User: A phenylalanine on a strand, beside a helix rich in leucines, marks this site on the ribonuclease P protein component of Borreliella afzelii.
The target is: MKKRNISLKSKIEIQKIFKEGNLIRFSNLNLKMFCKSNHLIYSRLLVTFSKSFRGSVKRNRVRRLFKEAFRKRLELLEGRAIDIIFVVYYDRLDLTYFSIESLMKSLVLMV
The starting nanobody is: EVQLVESGGGLVQPGGSLTLSCAASGFTVSTRPMAWYRQAPGKKRELVAGILLGGIIAYMDSVKGRFTISRDNAKNSVYLQMNSLRAEDTAVYYCAAYGRSPSPPELGPEYWGQGTLVTVSS

Structure prediction before any mutation:
């Protein structure tokens, strides 16, 4: 069986999600989420950053935390077939394992 | 028995304000994610605002800066302050409570109120 691609990488698909997707703002985390149904049988994730977010090590840490929290919930998200893009604005919020876990738990309940 | 009772809907002019209230019984509002949804005629029900796990607050983009969700634990209630109302905000607004475990994708929130109508008319 062909391996499904859980990473959202297509520039064309990403642009569609930014233009056509549902935009949710998380006011106390200074981040946005764009989400849009896809035509697959699984959900995909992209974590990206605003220009004001500096530091490749910090970006990579945040990216890993989001991806890890997402992977823990893959089976719960499987029936949803939704593409999710997080745009992270500021490193001053000190996004932590706990805050990203709480967000992802809530997200599974909502989407 | 869980109940959610919305109130505060009505007719308002564009640019006006309304406060929606959701009185909860059968559970404590601080123990579950809580949200407001709305459904306009001919459209599917959509999330408007939520108070999520860990105190995370979410808004759909079109209401951010105009609507404020809040919670009053002493009154076991959730509120939606709606300012700068527009015609496109016309809908039945529903208070919703999520379960403690993930719901199946097609079910969404575990409990719903009866809804309160908001009409924004020029």
């Amino acid at each position: 069986m062909k391996k499904r691609n859980i990473s959202l990488k297509s520039k064309i698909e990403i642009q569609k999600i930014f233009k056509e997707g549902n935009l949710i703002r998380f006011s106390n985390l200074n981040l946005k989420m764009f989400c849009k149904s896809n035509h697959l049988i699984y959900s995909r994730l992209l974590v990206t950053f605003s220009k004001s977010f500096r530091g490749s090590v910090k970006r990579n840490r945040v990216r890993r935390l989001f991806k890890e929290a997402f992977r823990k919930r893959l089976e719960l998200l499987e029936g949803r077939a939704i593409d999710i893009i997080f745009v992270v604005y500021y490193d001053r919020l000190d996004l932590t394992y706990f805050s990203i876990e709480s967000l992802m738990k809530s997200l599974v309940l909502m989407v | 028995e869980v109940q959610l009772v919305e109130s505060g809907g009505g007719l308002v002019q564009p640019g006006g304000s309304l406060t929606l209230s959701c009185a909860a019984s059968g559970f404590t509002v601080s123990t579950r994610p809580m949200a407001w949804y709305r459904q306009a005629p001919g459209k599917k029900r959509e999330l408007v605002a939520g108070i999520l796990l860990g105190g995370i607050i979410a808004y759909m983009d079109s209401v951010k800066g105009r609507f404020t969700i809040s919670r009053d634990n002493a009154k076991n209630s959730v509120y939606l302050q709606m300012n700068s109302l527009r015609a496109e905000d016309t809908a039945v607004y529903y208070c919703a409570a999520y379960g403690r475990s993930p719901s199946p994708p097609e079910l969404g929130p575990e409990y719903w109120g009866q809804g309160t109508l908001v009409t924004v008319s020029s």
How do they meet?

Model: The structures and all shifts in binding here come from computation, not measurement. Numbering is sequential along each chain, not by an antibody scheme. The binder's CDR2 and adjoining framework pair with the target backbone from Leu23 to Asn28 and cover target Phe26, while CDR3 reaches target Leu76, Leu109 and Met110. Each variant is compared with its parent, the best design so far.

User: Judge the L52I, G55K, P102Y variant: does binding drop?

Model: Yes, predicted binding drops. In the parent, binder Leu52 rests on target Phe26, Ser106 and Met110, Gly55 hydrogen-bonds to target Asn28, and Pro102 meets target Leu76 and Leu109. The variant cannot be placed reliably, and no single substitution can be blamed.

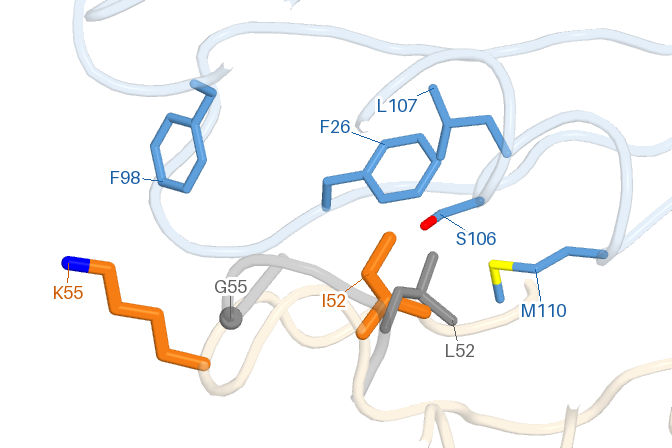
L52I and G55K near target Phe26, Ser106 and Met110, with old side chains gray, new ones orange and target residues blue. These views use one predicted model apiece and draw its polar contacts as dashes; the discussion ignores those that don't recur across predictions.

User: Tell me whether P105L affects binding.

Model: It doesn't appear to in the predictions. Binder Pro105, in CDR3, only grazes target Leu76 and Arg80, and leucine finds no lasting contact. The parent stays.

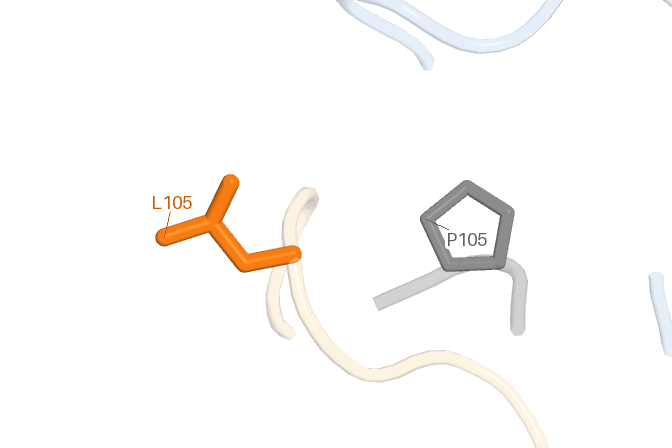
P105L, with the old binder laid onto the new pose.

User: Compared with the parent, does I57Y improve binding?

Model: No, predicted binding is on a par. This CDR2 position loses its hydrogen bond to target Asn28 but keeps its backbone pairing with target Ser27, which needs no particular side chain.

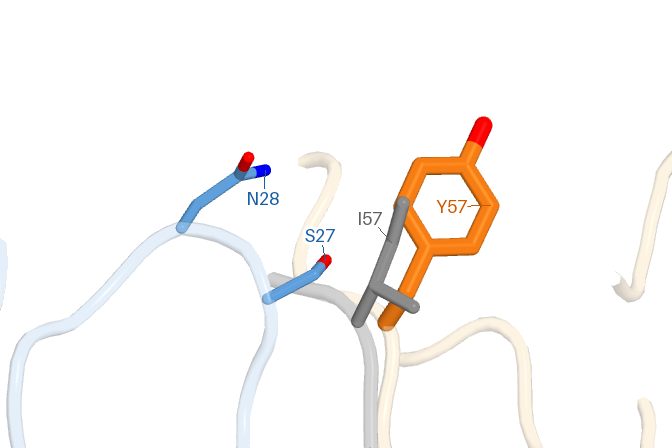
I57Y beside target Ser27 and Asn28.

User: Would L52A make a stronger or weaker binder?

Model: Far weaker, by prediction, with no dependable pose. Alanine is probably too short to fill the largely hydrophobic space that leucine occupies among target Phe26, Ser106 and Met110.

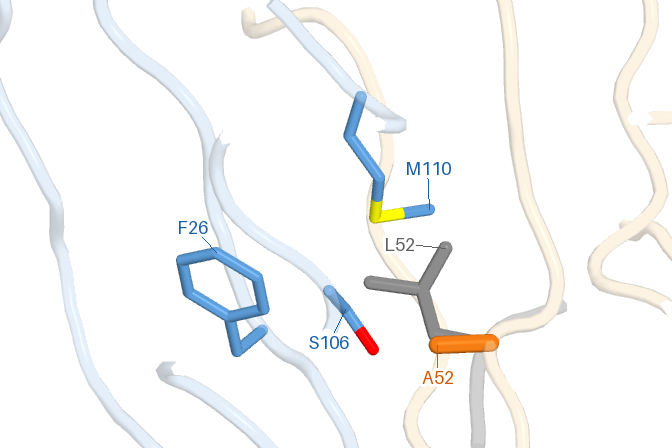
L52A among target Phe26, Ser106 and Met110.

User: Judge I57L: does binding drop?

Model: No, it is predicted to climb. Leucine keeps the backbone hydrogen bonds to target Ser27 and Asn28 and also nestles against Asn28, perhaps because it branches farther from the backbone. This variant becomes the parent.

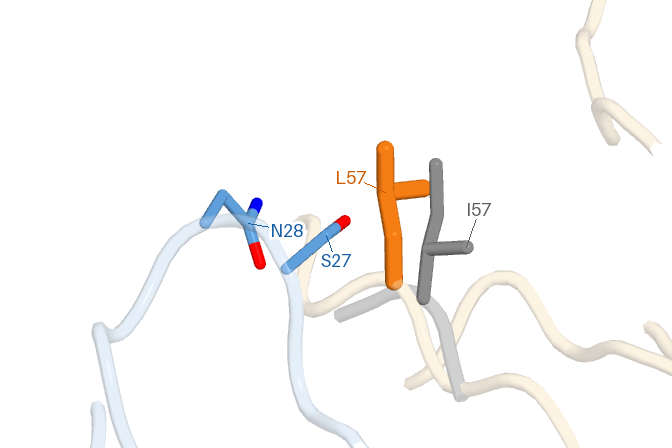
I57L beside target Ser27 and Asn28.

User: Does G54F affect binding?

Model: It seems to: modelled binding weakens. Binder Gly54 only brushes target Phe98 and Ser102. Phenylalanine leans on that serine, but binder Ile56 loses target Phe26, suggesting that the bulk displaces CDR2.

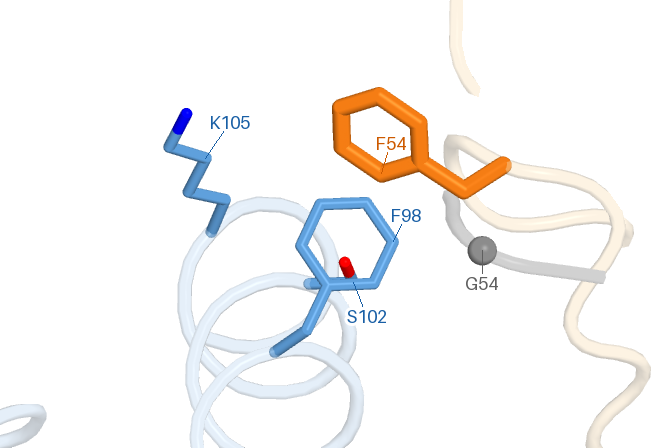
G54F near target Phe98, Ser102 and Lys105.

User: Does A58V improve on the parent?

Model: No, predicted binding declines sharply. Both side chains touch target Phe26, but with valine, binder Asp61 loses its backbone pairing with target Leu23. The extra methyl groups may wedge the paired strands apart.

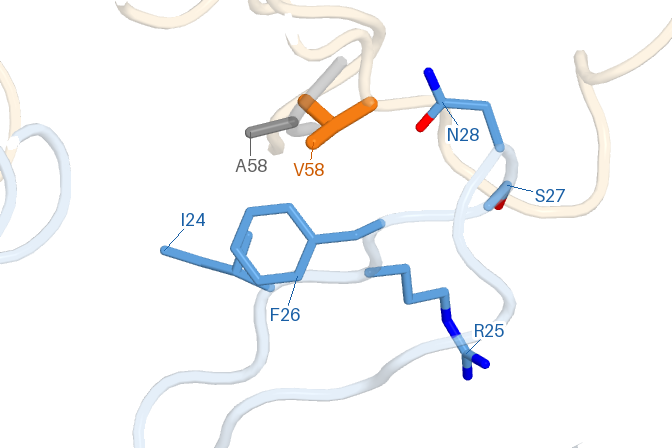
A58V against the target stretch from Ile24 to Asn28.

User: With Y59R, is the binder stronger or weaker?

Model: Weaker, as computed. This CDR2 position keeps its backbone bond to target Arg25 but loses its packing against target Ser27. Binder Lys64 also leaves that serine and sits near the positive charge of target Arg25, so repulsion may contribute.

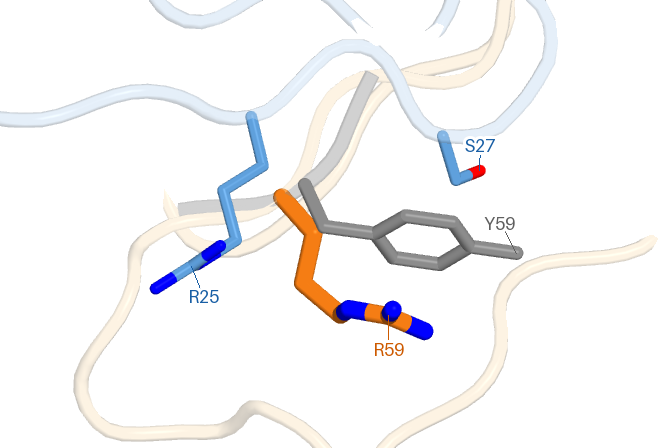
Y59R beside target Arg25 and Ser27.

User: Judge R100K: does binding drop?

Model: No, it is expected to hold steady. Neither side chain at this CDR3 position touches the target consistently, and the charge is unchanged.

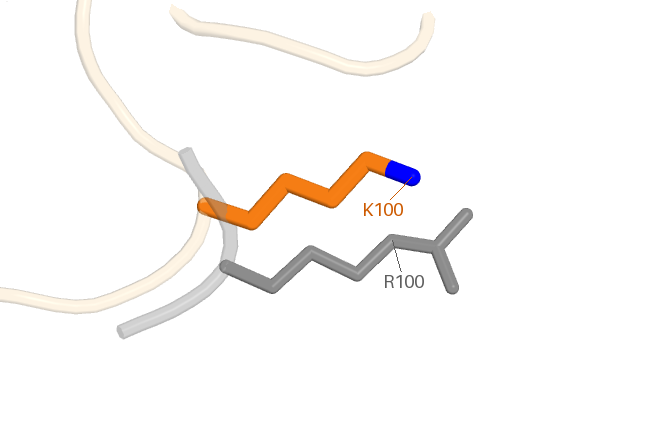
R100K, with no target residue close enough to draw.

User: Tell me whether L57Y, Y98V and L107W together affect binding.

Model: They seem to: predicted binding improves, and all three carry forward. Binder Tyr57 keeps the pairing with target Ser27 but loses Asn28. In CDR3, Val98 meets target Leu109 as tyrosine does, Trp107 gives up leucine's contacts with target Leu76, Arg80 and Val108, and binder Pro109 settles onto target Leu109. CDR3 may sit better, but the contacts don't clearly explain the gain, and no substitution earns the credit alone.

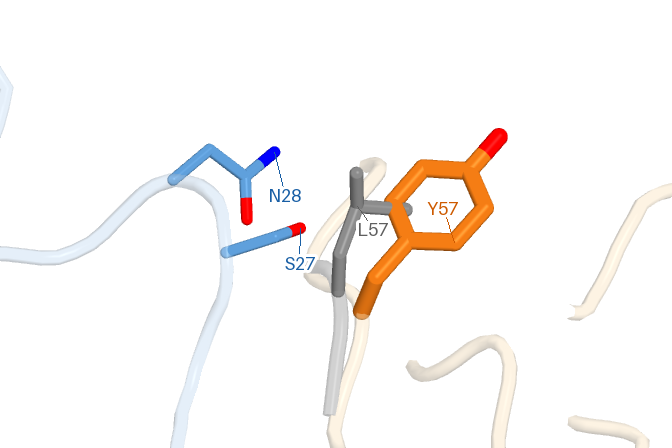
L57Y beside target Ser27 and Asn28.

User: Compared with this parent, does G55T improve binding?

Model: No, computed binding declines. The backbone hydrogen bond to target Asn28 survives, so the contacts offer no explanation. CDR2 may need a backbone shape that glycine adopts more easily.

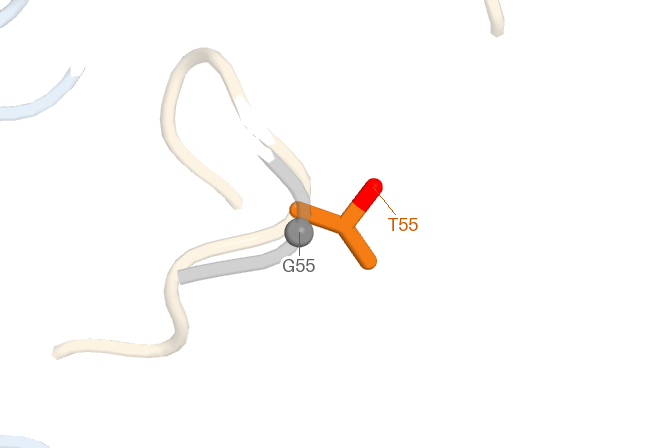
G55T, with no target residue close enough to draw.

User: Would P33L, Y57H and Y59K make a stronger or weaker binder?

Model: Much weaker, by prediction. Leu33 in CDR1 firms up proline's glancing contact with target Ser106 and Leu109, binder His57 adds a hydrogen bond to target Ser27, and binder Lys59 still pairs with target Arg25. However, binder Leu47 loses target Met110, and binder Ile56 loses target Ser102 and Leu103. Those losses on the helix may outweigh the gains, though the substitutions' effects cannot be separated.

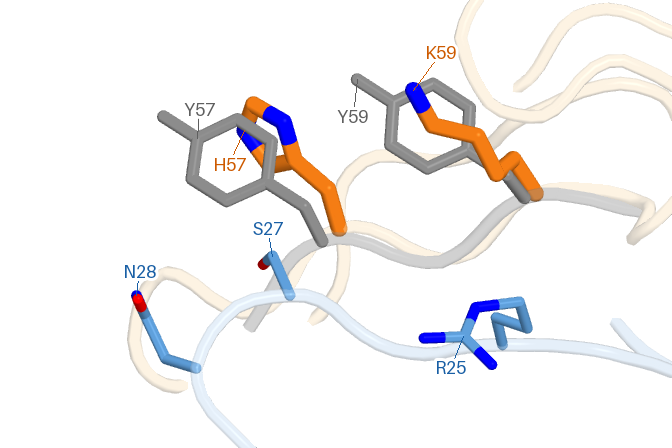
Y57H and Y59K along target Arg25, Ser27 and Asn28.

User: Judge Y59I: does binding drop?

Model: Yes, it drops in the model. Isoleucine keeps the backbone bond to target Arg25 and adds packing there, while binder Trp107 reaches target Leu77, Glu78 and Arg80. These added contacts leave the decline unexplained.

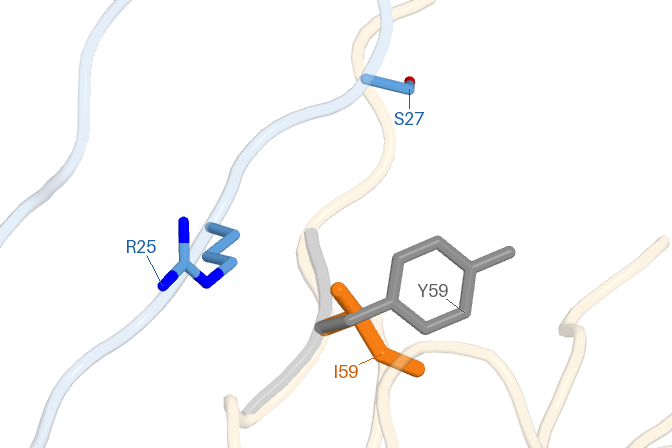
Y59I beside target Arg25 and Ser27.

User: Does P105L affect binding in the current parent?

Model: It isn't predicted to. Neither proline nor leucine keeps hold of the target here, and proline stays.

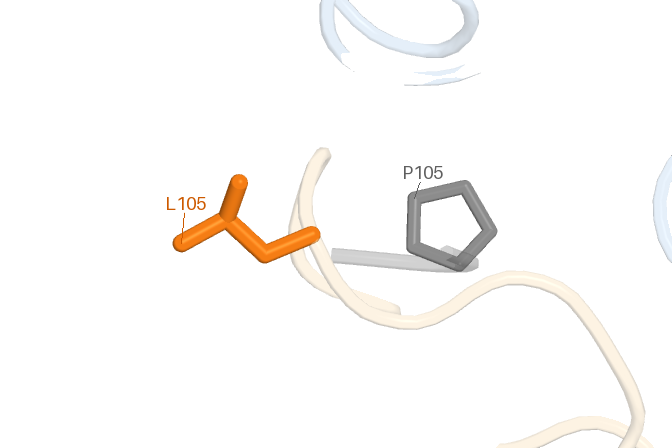
P105L, with the old binder overlaid on the new pose.

User: Does Y59E improve on the parent?

Model: No, predicted binding declines. Glutamate keeps the backbone bond to target Arg25 but forms no salt bridge with it. Since positive, negative and aliphatic replacements all fare worse, tyrosine's ring may help support this binder strand.

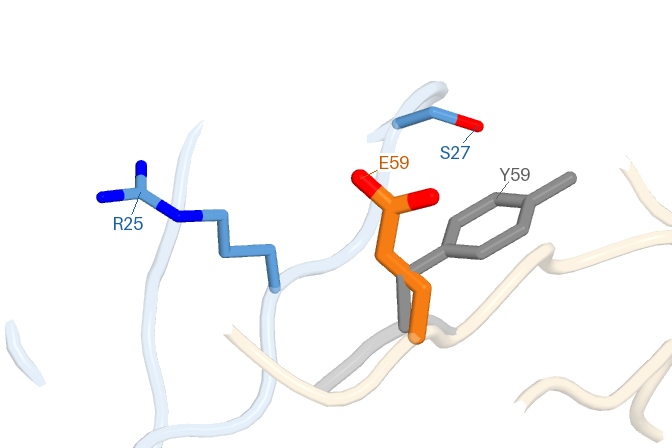
Y59E beside target Arg25 and Ser27.

User: With L53F, would you call the binder stronger or weaker?

Model: Stronger, as modelled. Phenylalanine keeps this CDR2 position's packing against target Ser102 and Lys105 and its backbone bond to target Ser106, and now lies against Ser106 too. Binder Leu52 also gains target Leu109. The broad ring probably covers the helix surface better, and this variant becomes the parent.

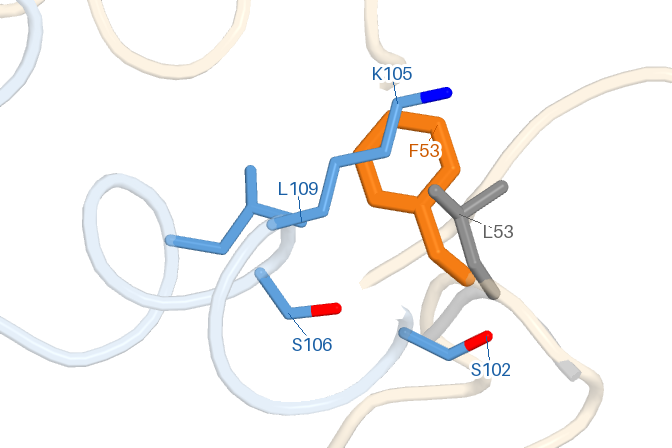
L53F against target Ser102, Lys105, Ser106 and Leu109.

User: Judge V98I: does binding drop?

Model: Yes, it is predicted to drop. Isoleucine reaches target Met110 as well as Leu109, but the hydrogen bond from binder Tyr37 shifts from the backbone of target Leu109 to that of Met110. Binder Leu52 loses target Leu109, and binder Tyr57 loses its bond to target Asn28. The extra carbon may nudge the interface out of position.

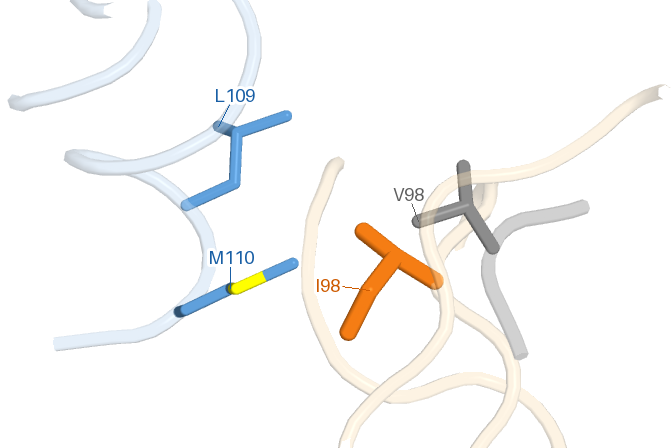
V98I beside target Leu109 and Met110.

User: Which design ranks highest?

Model: The one carrying L53F, I57Y, Y98V and L107W relative to the start, which it far surpasses in predicted binding. Its interface is modelled with confidence.
Its sequence is: EVQLVESGGGLVQPGGSLTLSCAASGFTVSTRPMAWYRQAPGKKRELVAGILFGGIYAYMDSVKGRFTISRDNAKNSVYLQMNSLRAEDTAVYYCAAVGRSPSPPEWGPEYWGQGTLVTVSS

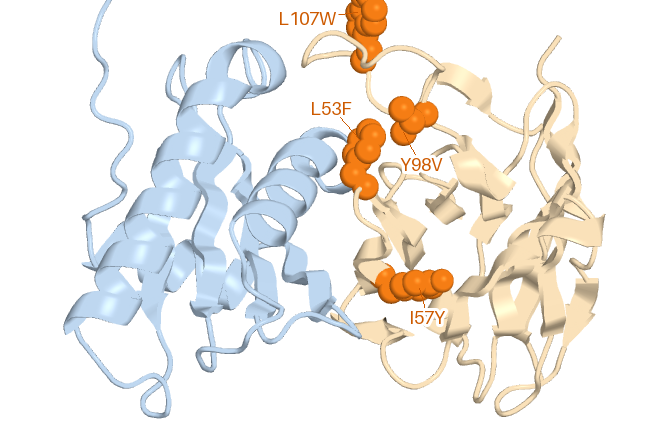
The whole complex, with the target pale blue, the binder pale orange and side chains that differ from the start as orange spheres.

User: What does this target want from a binder?

Model: The predictions favor backbone pairing along the target's strand and hydrophobic cover over its helix. Binder positions 57, 59 and 61 pair with target Ser27, Arg25 and Leu23, and Asp61 adds a salt bridge to that arginine. Position 57 accepts leucine or tyrosine, while 59 does best with tyrosine.

Over the helix and target Phe26, they favor binder Leu52, an aromatic ring at 53 and a small alanine at 58, supported by Leu47 and Ile56. Against target Leu109, valine suits binder position 98 better than isoleucine.

They disfavor shortening binder Leu52, replacing Tyr59, or enlarging Gly54, Gly55 or Ala58, while the substitutions at 100 and 105 matter little. An added contact appears to be a poor trade when it disturbs the packing or pairing around it.